# Design review of a minibinder against PyrR

The starting design is an 87-residue helical minibinder that rests its third and fourth helices against bacterial PyrR, a bifunctional pyrimidine operon regulator and uracil phosphoribosyltransferase.

Target: MITSVSELPDPEVLYQQLVLDVKQFIVEKNLQQPLIIGIRTGGAWLAQRLQAALNLPELGILDISFYRDDFDERGLSLQAKGSELPDSIEDRDIILVDDVLMSGRTIRAAMNEIFDYGRPTRIHLVCLLDIGQRQLPIQADLVGATLELKAGQKIKLSGPNPLALTLG

Starting design: MIKELKKKLEKAEQEDLDEVVKQFVELVPEAGKFSLEEIEELMEVGAELHKKVKDKREKRIIKKKFKKLVHARYKRRKEEEEEKEKQ

Here is the predicted structure of the unmutated complex.
Amino acid sequence: MITSVSELPDPEVLYQQLVLDVKQFIVEKNLQQPLIIGIRTGGAWLAQRLQAALNLPELGILDISFYRDDFDERGLSLQAKGSELPDSIEDRDIILVDDVLMSGRTIRAAMNEIFDYGRPTRIHLVCLLDIGQRQLPIQADLVGATLELKAGQKIKLSGPNPLALTLG
Amino acid sequence: MIKELKKKLEKAEQEDLDEVVKQFVELVPEAGKFSLEEIEELMEVGAELHKKVKDKREKRIIKKKFKKLVHARYKRRKEEEEEKEKQ
């Protein structure tokens, strides 16, 4: 169980390990030009890095705000950035990237958002950190690290350069 | 057309909102033809309409259409940036 910031792994080191794992995953699953999609904000930073490292021609960025559980209280925002996706995601293999996996609710919202734009062949999930405490039957295909935190404790990724973790 | 809808919304009573929702919904598919300013103006209509409407089914429809406008704004901004780069 993590009890202090000094026990946290270096997110830059985790990212470098994750890049290698994603490259291997693409080969093992025989993915043909997968579409990297990052969830705003930390997931988008990681996705931008992955796109460049994998030399892929396209990048997607998701805004999940319309599918968050607290949407009814927040209403519609004129400042919403929205999702930035290629013209079509139909029949694509998607690598969906988020920074921290906890309840799974962010991933559920991301899937709702993706399917508004089309029907991908498959979605693989990649996260820098898995901190457990799942509320939905959702798992990542790849993780940088699995951490155990105290109940109620949160972790945040800052960036885009350098990547850093803080406990909340 | 968007300005007329905006005026209609400002004056609308609750019983008039169904017509405003219908007109809003009919304009959204045409967003690809609108200027960036027109898209943003229609987004303002959508946000205000969502606040005023009490019917949950209408709220869901407005939310769905507003999201299409956000995407249309993104595409229009991208097109304008590409046009500037070619000059």
């Amino acid at each position: 169980m993590i009890t202090s910031v000094s026990e946290l792994p270096d997110p830059e080191v985790l990212y470098q390990q994750l890049v290698l794992d994603v490259k291997q995953f693409i080969v093992e699953k025989n993915l043909q030009q997968p579409l990297i999609i990052g969830i705003r904000t930390g997931g988008a930073w990681l996705a931008q890095r992955l796109q460049a490292a994998l030399n892929l021609p396209e990048l997607g960025i998701l805004d999940i705000s319309f599918y968050r559980d607290d949407f009814d209280e927040r209403g519609l925002s004129l400042q919403a950035k929205g999702s930035e996706l290629p013209d079509s995601i139909e029949d694509r293999d998607i690598i969906l990237v988020d920074d921290v996996l906890m309840s799974g609710r962010t991933i559920r919202a991301a899937m709702n958002e993706i399917f508004d734009y089309g029907r991908p062949t498959r979605i693989h999930l990649v996260c820098l950190l898995d901190i457990g405490q799942r509320q939905l039957p959702i798992q990542a295909d790849l993780v940088g690290a699995t951490l155990e935190l105290k109940a109620g404790q949160k972790i945040k990724l800052s960036g885009p350069n350098p990547l850093a973790l803080t406990l909340g | 057309m968007i300005k007329e809808l905006k005026k209609k919304l400002e004056k609308a009573e609750q019983e008039d909102l169904d017509e405003v929702v219908k007109q809003f919904v009919e304009l959204v598919p045409e967003a690809g033809k609108f200027s960036l300013e027109e898209i943003e103006e229609l987004m303002e209509v959508g946000a205000e309409l969502h606040k005023k409407v009490k019917d949950k089914r209408e709220k869901r429809i407005i939310k769905k259409k507003f999201k299409k406008l956000v995407h249309a704004r993104y595409k229009r901004r991208k097109e304008e940036e590409e046009e500037k780069e070619k000059q």

Helix 3 meets target F71 and the loop leucines L76 and L78. Helix 4 covers target F66, forms salt bridges with target E113 and D116, and hydrogen-bonds to the loop backbone. Both chains have an F66, and the two touch.

All structures and binding outcomes here are predictions, with no affinity measurements behind them. Each variant is built from, and compared with, the best design so far, called the parent sequence.

## 1. E44L, A47L and K63E

Binder E44 lies against target L78, and A47 grazes target L76 and L78. Binder K63 touches target F66, F71 and L76 and hydrogen-bonds to that F66's backbone. Together the substitutions are predicted to be neutral, so the parent stays. L47 gains contact with target L76 and S77, but E63 loses the hydrogen bond and sits near the like-charged target D72. Gain and loss may cancel.

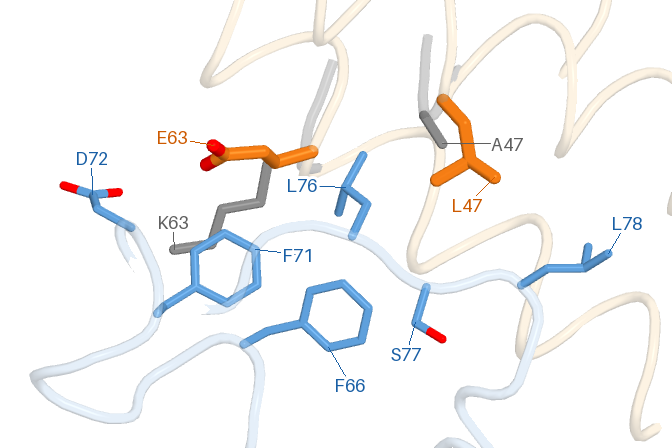
K63E and A47L near target F71, D72 and L76, with old side chains gray, new ones orange and target residues blue. Here and below, any dashes link polar atoms that lie close in one sampled model; the text counts only contacts that most of the models share.

## 2. G46E, F66L and K67L

Binder G46 skims target L76, binder F66 nestles among target F66 and L76–L78, and K67 pairs with target E113 and D116. The variant ranks far lower and is dropped. It cannot be placed reliably, though removing both an aromatic ring and the salt bridges is a plausible cause.

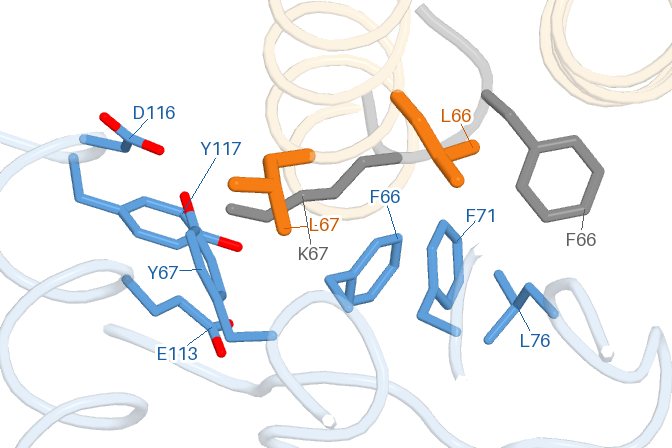
K67L and F66L beside target F66, L76, E113 and D116.

## 3. A47I and Y74W

Binder A47 scarcely reaches the target's loop leucines, while Y74 leans on target E84. This pair ranks higher and becomes the parent sequence. I47 spans target L76, S77 and L78, W74 keeps the tyrosine's contact, and binder V70 now meets target A80. Fuller nonpolar packing against the loop probably helps.

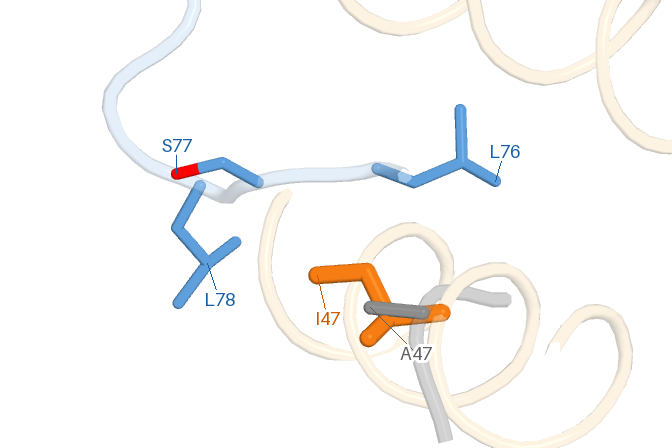
A47I against target L76, S77 and L78.

## 4. G46A and R73Y

Binder G46 lies at the edge of target L76, and R73 hydrogen-bonds to the backbone of target L78 and A80. Predicted binding is much weaker, and the parent is kept. A46 adds little, while Y73 has no stable partner and binder W74 shifts off target E84. Losing arginine's hold on the backbone is the likeliest cost.

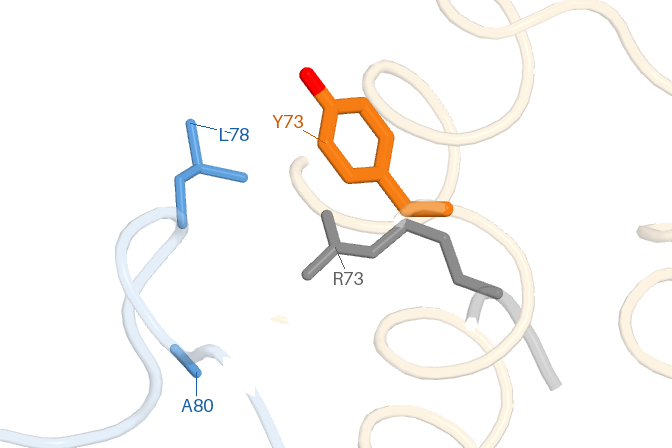
R73Y beside target L78 and A80.

## 5. H50Y and W74Y

Binder H50 rests on target F71 and L76, and W74 on target E84. The ranking is essentially unchanged, so neither substitution is adopted. Y50 adds a hydrogen bond to target D72, and Y74 retains the existing contact. Unless the two offset each other, this hints that I47 mattered more than W74 in variant 3.

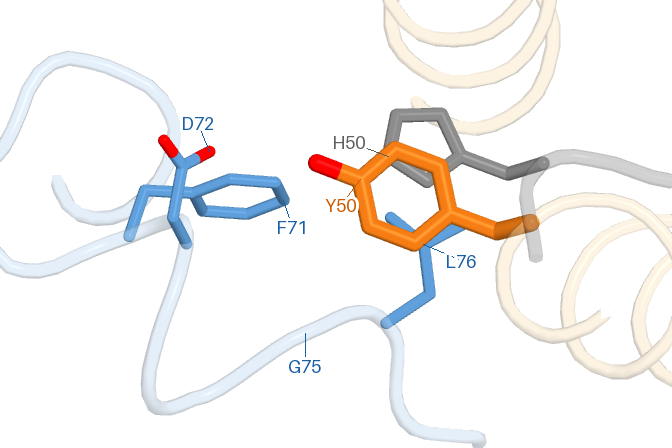
H50Y among target F71, D72, G75 and L76.

## 6. I47Y, F66V and H71S

Binder I47 and F66 share the loop around target L76, and H71 touches target Y117. The combination is predicted to be strongly deleterious and is discarded. No dependable binding geometry emerges; tyrosine may crowd the loop while valine leaves a gap.

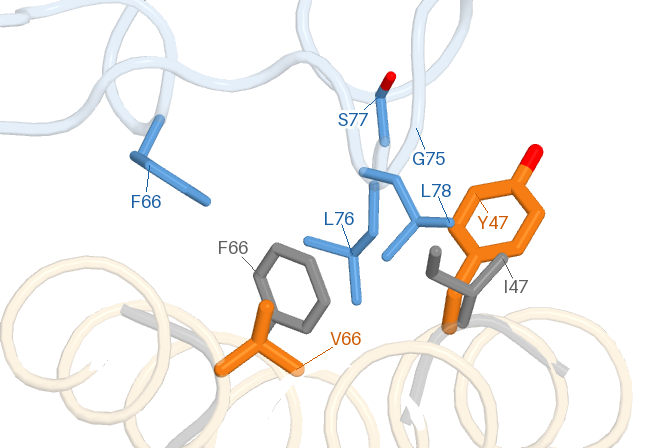
I47Y and F66V overlaid on the parent's pose, near target F66 and G75–L78.

## 7. E44W, F66L and R73F

Binder E44 contacts target L78, binder F66 meets target F66, L76 and S77, and R73 holds the target's loop backbone. Ranking far lower, this variant is set aside. Its placement is uncertain, but phenylalanine cannot supply arginine's hydrogen bonds, which may be part of the penalty.

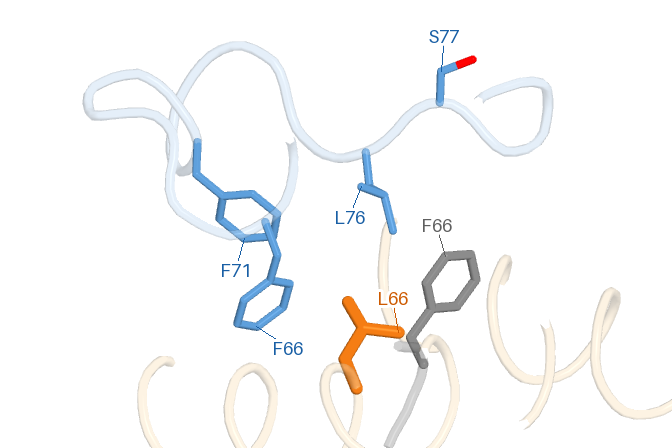
F66L with target F66, F71, L76 and S77.

## 8. E40L and W74K

Binder E40 brushes target L78, and W74 lies against target E84. The variant is predicted to bind much more weakly, so the parent stands. Lysine might seem a natural partner for glutamate, yet no reliable complex results. Binder position 74 may need a ring's broad surface, although E40L could also be responsible.

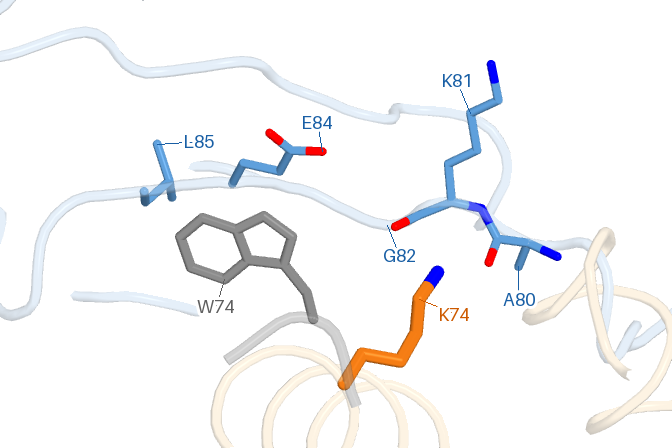
W74K overlaid on the parent's pose, near target A80, K81 and E84.

## 9. I47L and K67R

Binder I47 covers target L76–L78, while K67 touches target F66 and bridges to target E113 and D116. These conservative substitutions rank lower and are not kept. R67 preserves both salt bridges and adds a hydrogen bond to target Y67, whereas L47 loses target S77. The contacts alone do not explain the decline.

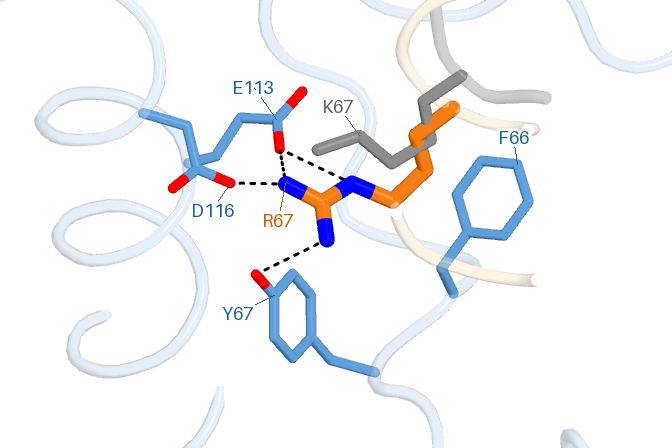
K67R among target F66, Y67, E113 and D116.

## 10. I47Q and F66V

Binder I47 and F66 both press against target L76 and S77. Replacing them is predicted to be strongly deleterious, and the parent remains. Q47 hydrogen-bonds to the backbone of target L76, but neither new residue holds target S77. One polar bond apparently cannot make up for reduced hydrophobic packing.

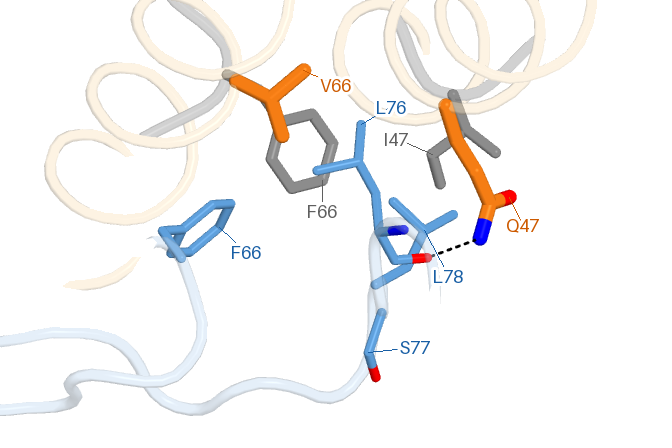
I47Q and F66V against target F66 and L76–L78.

## 11. G46R and K67Q

Binder G46 makes glancing contact with target L76, and K67 complements target E113 and D116. The variant ranks far below the parent and is dropped. R46 gains a salt bridge to target D72, but Q67 trades its salt bridges for a hydrogen bond to target E113, and binder K63 disengages. Lost charge pairing, crowding at binder position 46, or both may be responsible.

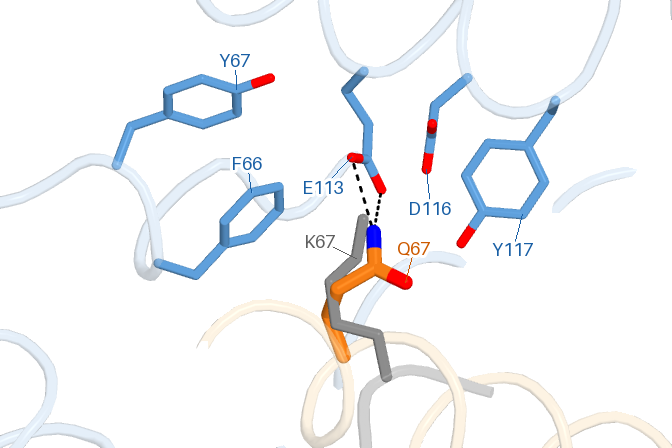
K67Q near target F66, E113 and D116.

## 12. I47P and F66W

Binder I47 lines the target loop, and binder F66 joins that loop to target F66. Much weaker binding is predicted, so neither substitution survives. Both new residues touch target L76 and L78, but binder M43 and E44 lose target L78. Proline may distort helix 3, and tryptophan may be too bulky.

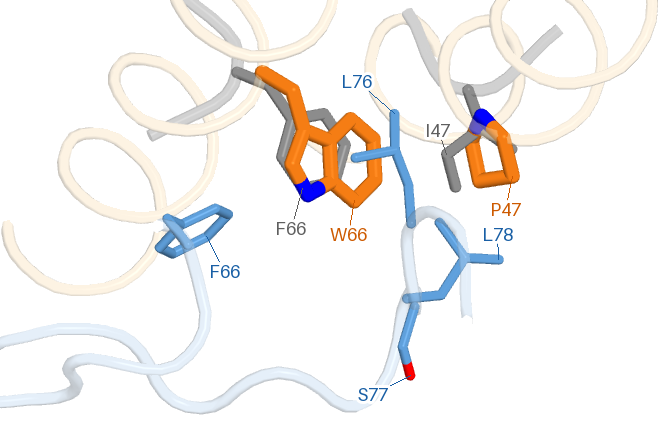
F66W and I47P beside target F66 and L76–L78.

## 13. K3E, H71R and E81A

Binder H71 sits on target Y117; binder K3 and E81 make no lasting target contact. The set is predicted to be beneficial, and all three enter the parent sequence. R71 keeps target Y117 while adding a salt bridge to target D87 and a hydrogen bond to the backbone of target L85. These probably explain the gain, though E3 and A81, still off the interface, could act indirectly.

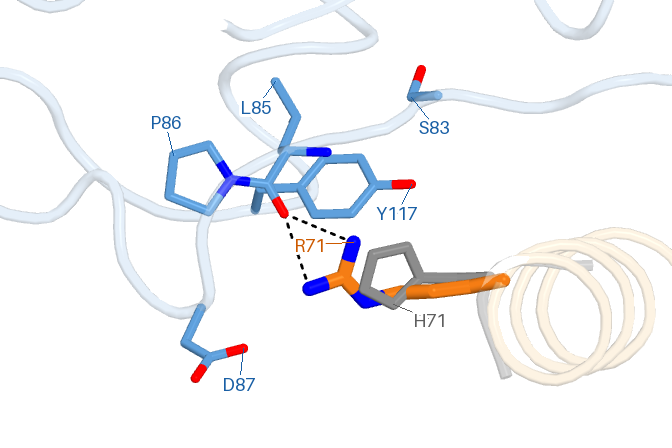
H71R with target L85, D87 and Y117.

## 14. K63I and V70L

Binder K63 lies across target F66 and F71, hydrogen-bonding to the former's backbone, and V70 touches target A80. This variant is predicted to bind more tightly and takes over as parent. I63 gives up the hydrogen bond but keeps both rings, while L70 extends to target F66 and G82 as well as A80. A more hydrophobic surround seems to suit target F66.

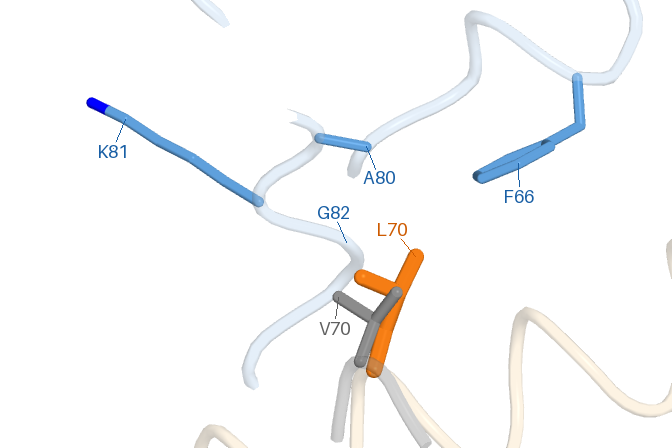
V70L among target F66, A80, K81 and G82.

## 15. E41A and H50F

Binder E41 has no regular target partner, and H50 contacts target F71 and L76. The predicted effect is neutral, leaving the parent in place. F50 additionally reaches target D72 and G75, while the two chains' F66 residues lose contact. As in variant 5, binder position 50 appears tolerant of different rings.

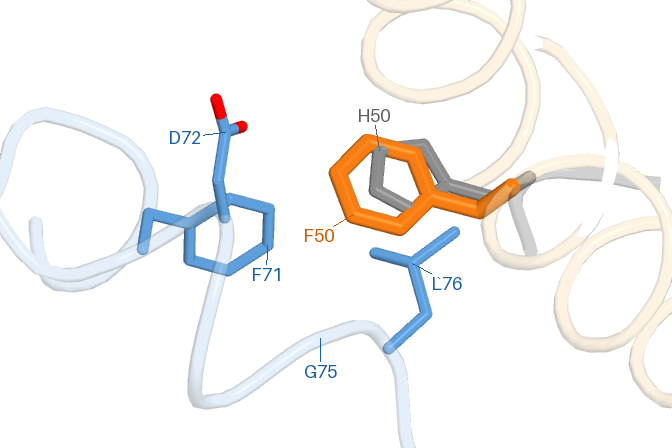
H50F beside target F71, D72, G75 and L76.

## 16. F66I and L70M

Binder F66 touches target F66 and L76, and L70 meets target F66, A80 and G82. The pair ranks far lower and is discarded. I66 retains only target L76, M70 exchanges target G82 for L76, and binder I47 and H50 lose some loop contact. Removing the ring probably loosens the surrounding cluster.

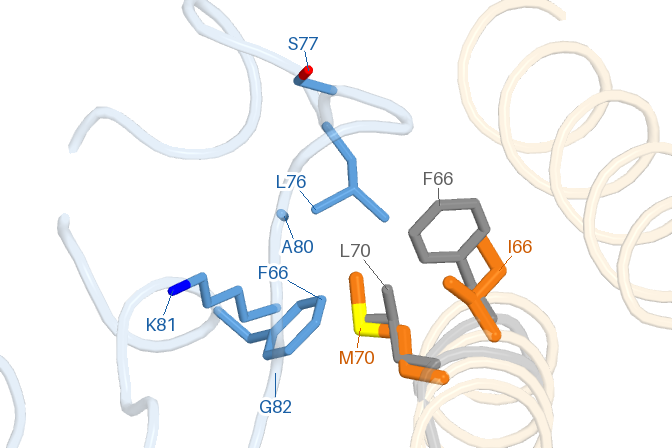
L70M and F66I near target F66, L76, A80 and G82.

## 17. E40P and G46F

Binder E40 now rests against target L78, while G46 only skirts target L76. The substitutions are predicted to be deleterious and are not adopted. P40 largely loses its contact, and F46 gains none despite its size. Either proline or the added bulk could disturb helix 3.

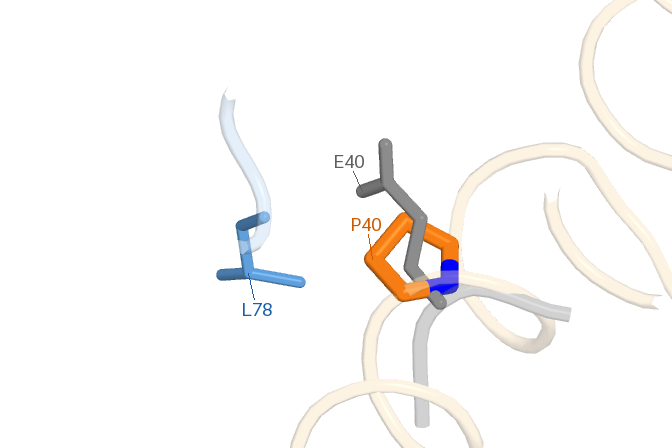
E40P beside target L78.

## The final design

Variant 14 is the best overall, carrying K3E, A47I, K63I, V70L, H71R, Y74W and E81A. It ranks far higher than the start, and its interface is confidently predicted.

Final sequence: MIEELKKKLEKAEQEDLDEVVKQFVELVPEAGKFSLEEIEELMEVGIELHKKVKDKREKRIIIKKFKKLLRARWKRRKEEAEEKEKQ

In this model, binder R71 hydrogen-bonds to the backbone of target L85 and P86, binder K75 supplies the salt bridge to target D87, and binder W74 hydrogen-bonds to target E84.

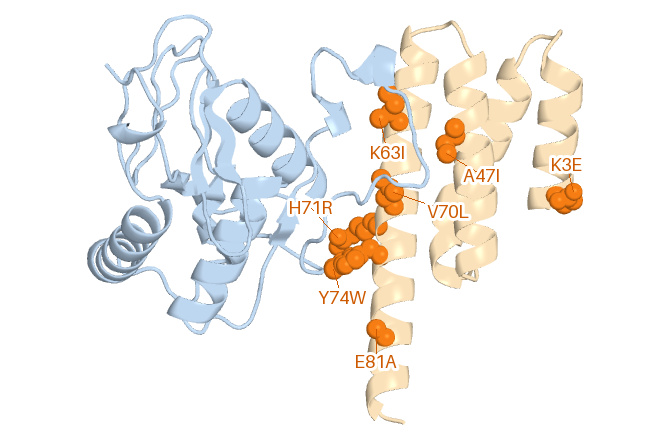
The final complex, with the target pale blue, the binder pale orange and side chains that differ from the start as orange spheres.

## What this target wants

The predictions favor a closely fitted hydrophobic surface over target F66, F71, L76 and L78. On the binder, that means isoleucine at 47, phenylalanine at 66, and aliphatic residues such as I63 and L70. Histidine, tyrosine or phenylalanine serves at 50, and tyrosine or tryptophan at 74.

Around this center, they favor basic binder side chains: K67 for target E113 and D116, R73 for the backbone of target L78 and A80, and R71 and K75 for target L85–D87.

Because substitutions always come in groups, individual preferences remain inferences. Still, the predictions argue against replacing binder F66, K67 or R73, enlarging G46, or putting proline in helix 3, since every variant that does so ranks lower, even when it gains new polar bonds.